The target is the Zn-dependent peptidase ImmA (M78 family) from Propionibacteriales.

Target sequence: MAVAHPWRALRSLPGVRVEWSKDDALLQGADAWWYPDQDVILMDARAKQVVKRCALAHELAHRERRDVPCSGRAERRQELAADRWAARWLIGIEPLAEVLRWTSCEVEAATELWVTLHLLRVRLQHLDPAERRYLSRRLSTVP

Starting binder sequence: SDDDDDDLSPEEQERIVAKAEAAVQKAVQRLMDAGDYEEFEDAMAAAIELFRRYRDRLSPKKRARFQRFLRDMLSWPPQ

All structures and binding outcomes here are predictions, with no measured affinities behind them.

Problem. With the starting binder as the baseline, what does Arg52Gly do in its second helix?

Solution. The change is predicted to be damaging. Arg52 lies against the target's Pro95 and forms a salt bridge with Glu98, while glycine keeps neither contact. Losing the charge pair probably matters, as may glycine's poor fit to a helix.

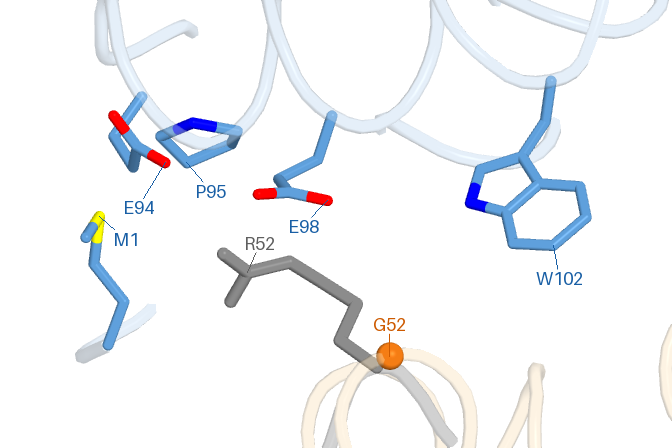
Arg52Gly is shown near the target's Pro95 and Glu98, with the old side chain gray, the new one orange and target residues blue. Dashes in these pictures mark polar contacts in a single prediction; the text follows the consensus of the predictions, so the two can differ.

Problem. How does Ser75Gly, in the binder's C-terminal loop, compare with the baseline?

Solution. The mutant is far less likely to bind, by the model, which cannot place it reliably. Ser75 only grazes the target's Lys48, so contacts explain little. Glycine may make the loop too flexible.

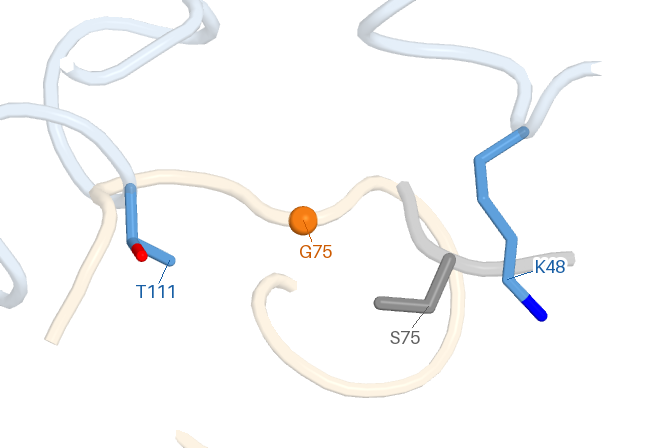
Ser75Gly is overlaid on the baseline pose beside the target's Lys48 and Thr111.

Problem. What follows from Arg52Trp in helix 2?

Solution. This mutant is inferior by the score. Tryptophan keeps the contact with the target's Pro95 and reaches Val3, but the Glu98 salt bridge disappears, and binder Pro77 leaves target Gln49. As with glycine, the missing positive charge is a plausible cause.

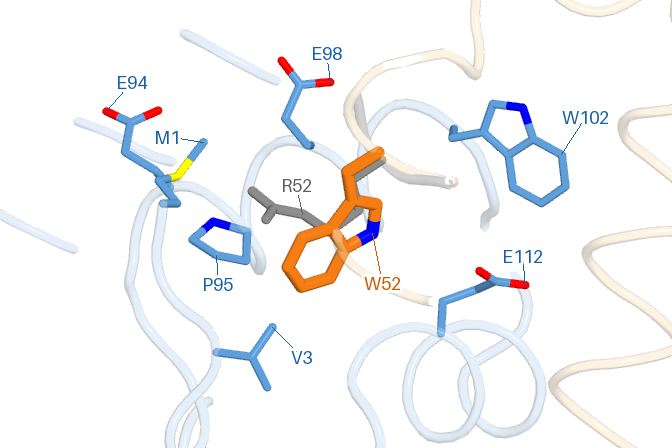
Arg52Trp appears with the target's Val3, Pro95 and Glu98.

Problem. What is the effect of the charge reversal Glu41Arg in helix 2?

Solution. It is expected to hurt greatly, and no dependable binding pose emerges. Glu41 nestles against the target's His5, Trp7 and Trp114, hydrogen-bonds to the Trp7 backbone and pairs with Arg53. Arginine would presumably replace that attraction with repulsion.

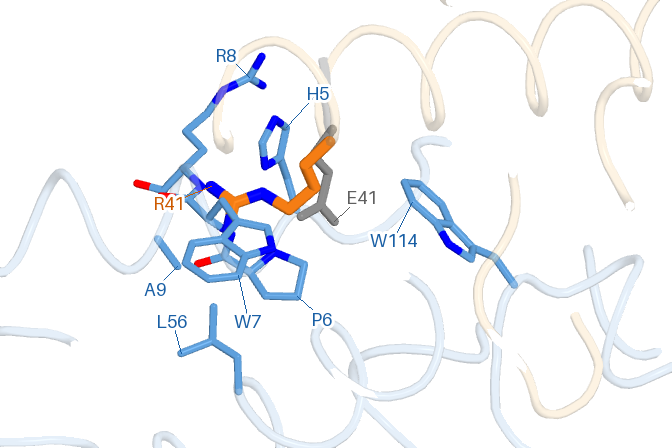
Glu41Arg is superimposed on the baseline pose near the target's His5, Trp7 and Trp114.

Problem. How does Glu49Val, also in helix 2, fare?

Solution. The change is predicted to be tolerated, with no clear gain, so the baseline stays. Glutamate only brushes the target's Val3, and valine brushes Met1 and Val3. Binder Pro77 loses its contact with target Gln49 at little apparent cost.

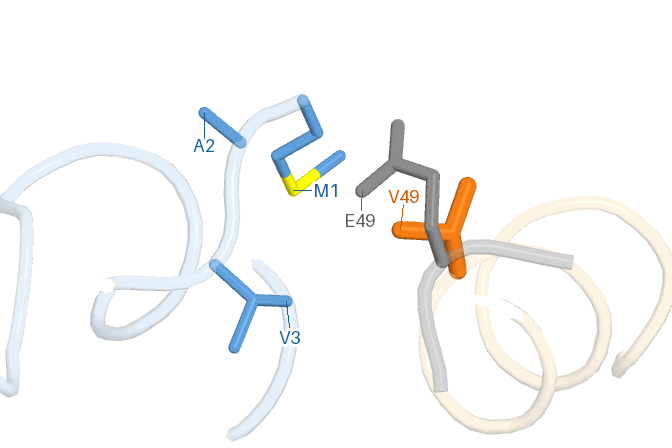
Glu49Val is drawn beside the target's Met1, Ala2 and Val3.

Problem. What does Leu74Glu do in the C-terminal loop?

Solution. The mutant is expected to be a much stronger binder and becomes the baseline. Like leucine, glutamate touches the target's Thr111 and Trp114 and forms a backbone hydrogen bond with Val50. It also rests against Val50 and bonds to the Gln49 backbone. Elsewhere, binder Arg55 pairs with target Glu112 and binder Asp56 meets Trp102, while binder Arg71 and Pro77 lose contacts. Glu74 forms no salt bridge, so the gain may reflect better seating of the loop and helix.

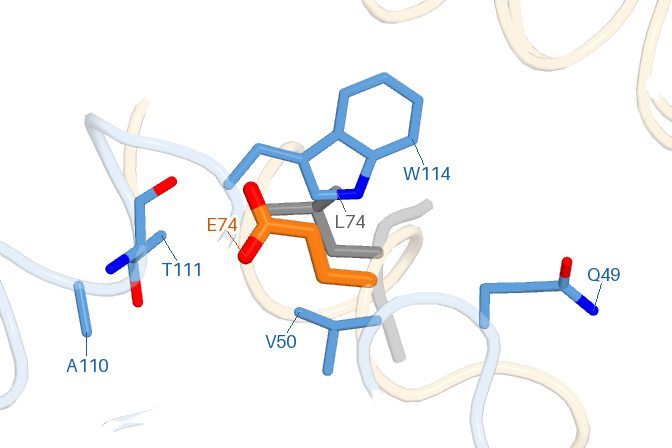
Leu74Glu is shown among the target's Gln49, Val50, Thr111 and Trp114.

Problem. What happens when Glu38Pro and Arg55Tyr enter helix 2 together?

Solution. The pair is predicted to be severely damaging, leaving the binder's placement uncertain. In the baseline, Glu38 forms salt bridges with the target's Arg8 and Arg11, while Arg55 touches Trp102 and pairs with Glu112. Neither replacement is charged, and proline can distort a helix, but the blame cannot be divided.

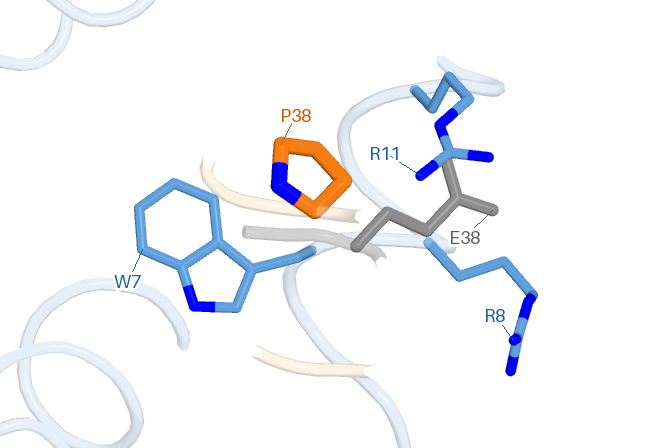
Glu38Pro appears with the target's Trp7, Arg8 and Arg11.

Problem. What comes of removing a hydroxyl from helix 2 with Tyr37Phe?

Solution. The mutant is about level by the score and is not kept. Phenylalanine still sits against the target's Trp7, Trp20 and Lys52, giving up only the hydrogen bond to Lys52. That bond therefore seems dispensable.

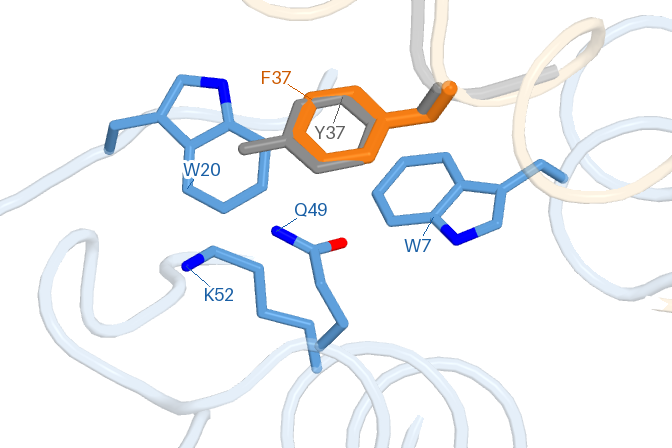
Tyr37Phe is drawn with the target's Trp7, Trp20 and Lys52.

Problem. How does the conservative change Arg55Lys in helix 2 compare?

Solution. A weaker binder is expected. Both side chains touch the target's Trp102 and pair with Glu112, so the contacts do not explain the difference. Arginine's flat guanidinium group may suit an aromatic ring and a carboxylate better than lysine's amine does.

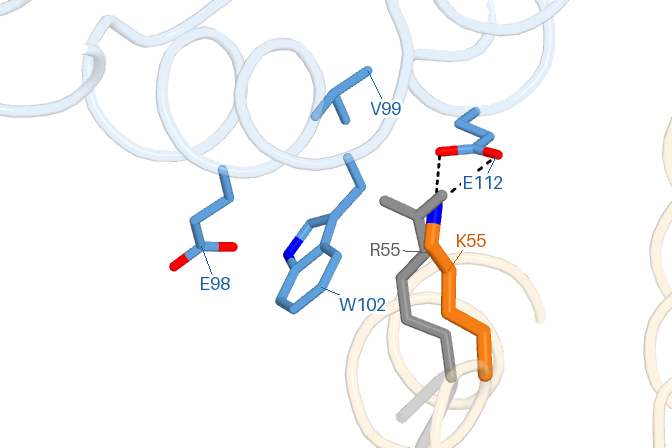
Arg55Lys is shown near the target's Trp102 and Glu112.

Problem. What results from combining Tyr37His and Glu49Gly in helix 2?

Solution. The combination is predicted to be advantageous, and both changes enter the baseline. His37 stays against the target's Trp7 and Trp20 but exchanges the Lys52 contacts for a hydrogen bond to Gln49. Gly49 gives up glutamate's contact and backbone bond with target Val3. Binder Leu31 now meets target Gln49, while binder Trp76 loses one bond to it. A compact polar ring may suit this site, though neither change is tested alone.

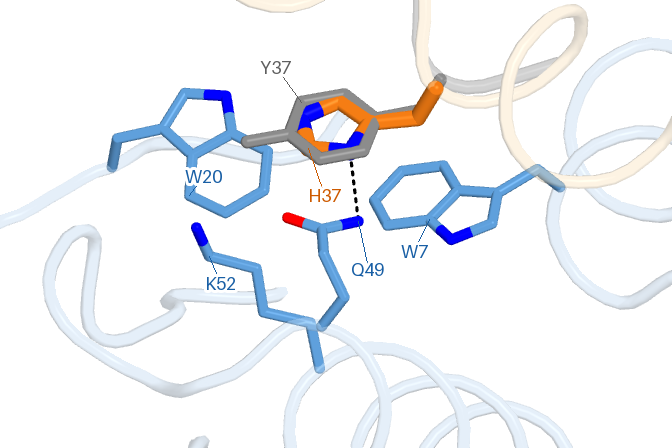
Tyr37His appears among the target's Trp7, Trp20, Gln49 and Lys52.

Problem. What does Phe51Gln do in helix 2?

Solution. By the model, this mutant is much less likely to bind. Glutamine hydrogen-bonds to the target's Glu112, where phenylalanine rests its ring. Binder His37 loses its bond to target Gln49, binder Gln67 leaves Glu108, and the bonds of binder Glu74 rearrange. These scattered shifts suggest that the ring helps hold the binder in shape.

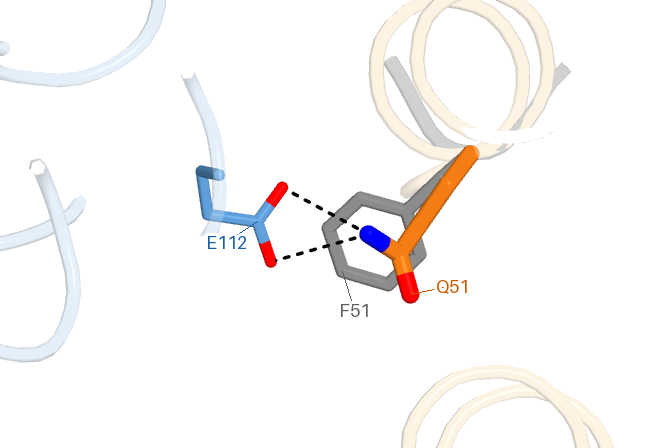
Phe51Gln is drawn beside the target's Glu112.

Problem. How do Gly49Glu in helix 2 and Ala64Arg in helix 3 fare together?

Solution. The mutant is far inferior by the score. Neither position holds a lasting target contact before or after, so the cause is unclear and perhaps indirect. Binder Glu41 and Arg52 lose hydrogen bonds to the backbones of target Trp7 and Glu112, respectively, although binder Gln67 gains one to Glu108.

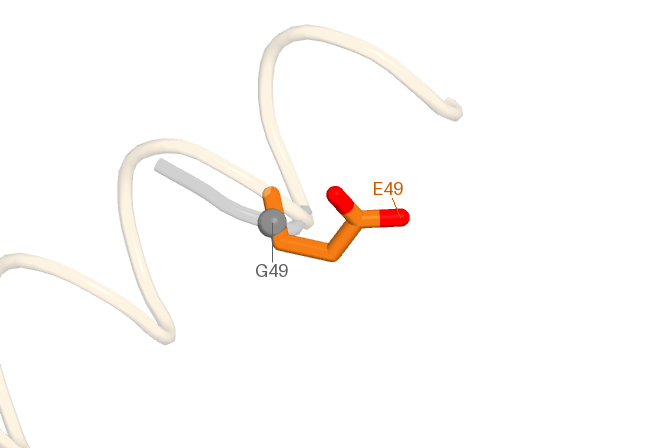
Gly49Glu is shown with no target residue near enough to draw.

Problem. What is the outcome of Arg55Gln in helix 2 with Glu74Asp in the loop?

Solution. Together they are expected to hurt substantially. Gln55 hydrogen-bonds to the target's Glu112 but lacks arginine's Trp102 contact and its salt bridges to Glu108 and Glu112. The shorter Asp74 stays near target Gln49 and Val50, loses Thr111, and meets Trp114 through a hydrogen bond instead. Binder Leu31 and His37 also leave target Gln49. Either change could be responsible.

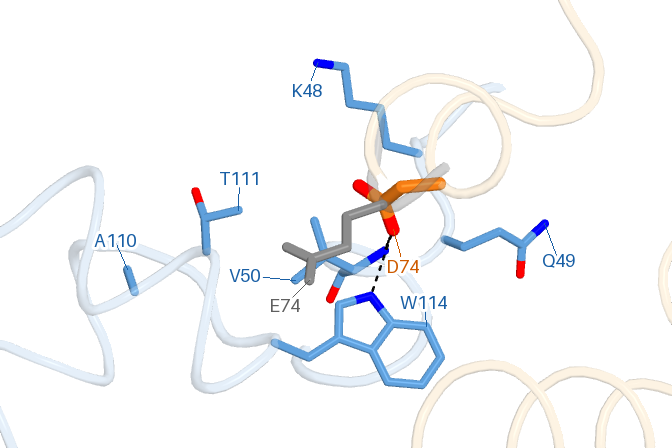
Glu74Asp appears with the target's Gln49, Val50, Thr111 and Trp114.

Problem. What do Glu41Ser and Ala45Lys do together in helix 2?

Solution. A far weaker binder is expected, with no trustworthy pose. Serine cannot reproduce Glu41's salt bridge to the target's Arg53, and lysine adds bulk and charge where Ala45 touches target Val3. The result fits a need for glutamate at 41, although lysine may contribute.

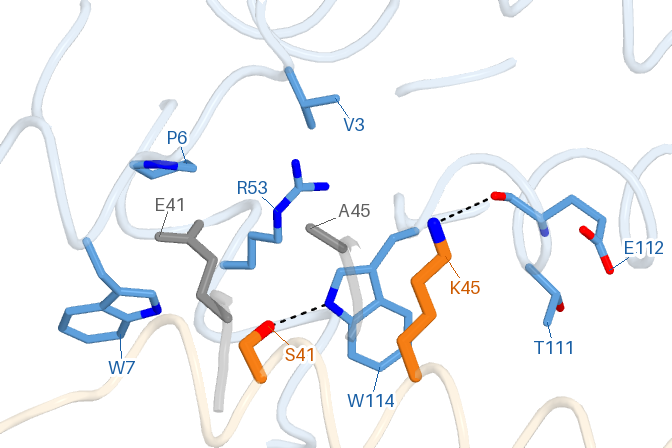
Glu41Ser and Ala45Lys are drawn near the target's Val3, Trp7, Arg53 and Trp114.

Problem. How does Gln67Leu in helix 3, paired with Glu74Pro in the loop, compare?

Solution. This mutant is more likely to bind, by the model, and becomes the baseline. Gln67 touches the target's Glu108 and hydrogen-bonds to Glu112, whereas leucine fits against Trp102, Glu108, Thr111 and Glu112. Pro74 keeps none of glutamate's contacts, and binder Trp76 loses its bond to the target's Gln49 backbone. Binder Glu41 shifts its hydrogen bond from target Trp7 to Trp114. Broader nonpolar contact or a stiffer loop could explain the gain, but the changes are not separated.

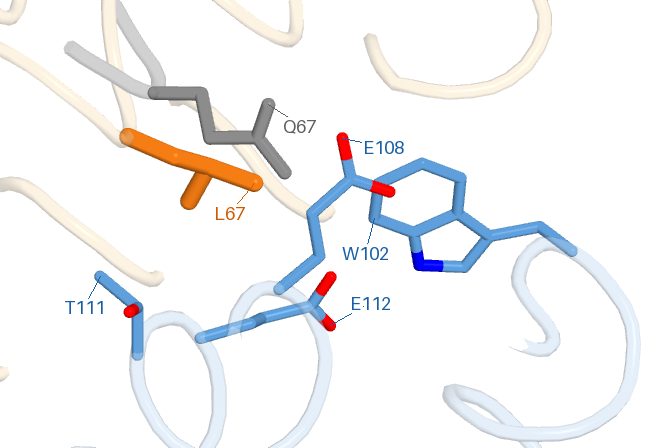
Gln67Leu is shown against the target's Trp102, Glu108, Thr111 and Glu112.

Problem. What follows from Glu41Leu with Arg55Asp in helix 2?

Solution. The changes are predicted to be highly damaging, and the model finds no convincing placement. Leucine cannot supply Glu41's salt bridge to the target's Arg53 or its hydrogen bond to Trp114. Aspartate would put a negative charge where Arg55 pairs with target Glu112. Both losses plausibly contribute.

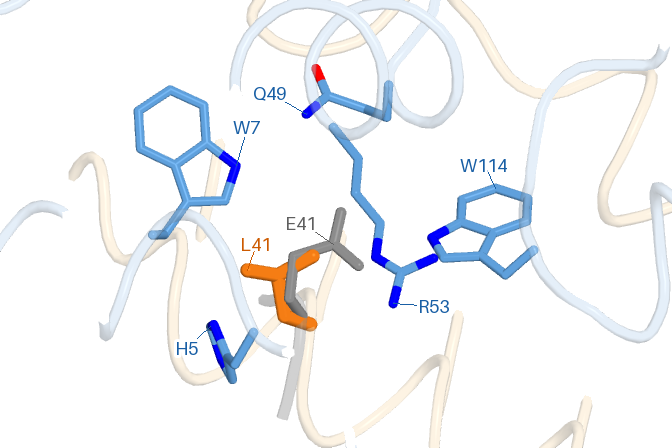
Glu41Leu is overlaid on the baseline pose near the target's His5, Arg53 and Trp114.

The best design overall carries Tyr37His, Glu49Gly, Gln67Leu and Leu74Pro, the last reached by way of glutamate. It is far superior to the start by the score, and its interface is predicted with confidence.

Final binder sequence: SDDDDDDLSPEEQERIVAKAEAAVQKAVQRLMDAGDHEEFEDAMAAAIGLFRRYRDRLSPKKRARFLRFLRDMPSWPPQ

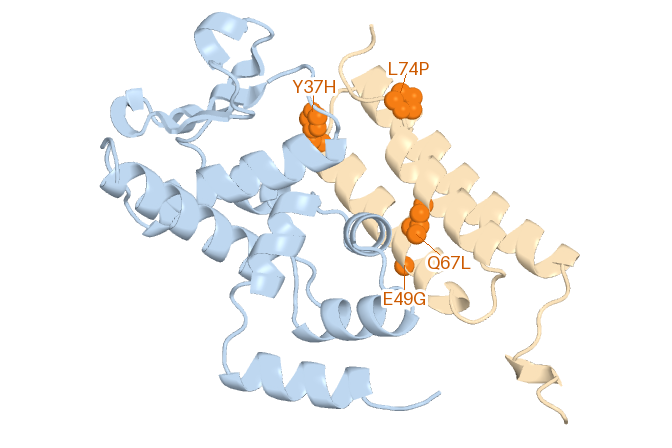
The final complex shows the target in pale blue, the binder in pale orange and the changed side chains as orange spheres.

The predictions favor a binder whose second helix matches the target's charges. At one end, acidic Glu38, Glu41 and Asp42 meet the target's Arg8, Arg11 and Arg53. At the other, Arg52 and Arg55 pair with target Glu112, and arginine is preferred to lysine at 55.

They also favor a ring at binder position 37 against target Trp7 and Trp20, phenylalanine at 51 and, as part of a paired change, leucine at 67 beside target Trp102. Binder Met44, Ile48 and Met73 cover target Trp114, though they are not varied. In the loop, Ser75 and Trp76 hold the region around target Gln49, and glutamate or proline at 74 appears in improved designs.

The changes to avoid, by these predictions, are removing or reversing the charges at 41, 52 and 55, placing glutamine at 51, and introducing glycine at 75. Proline at 38, lysine at 45, arginine at 64 and aspartate at 74 are suspect, but each is seen only alongside another change.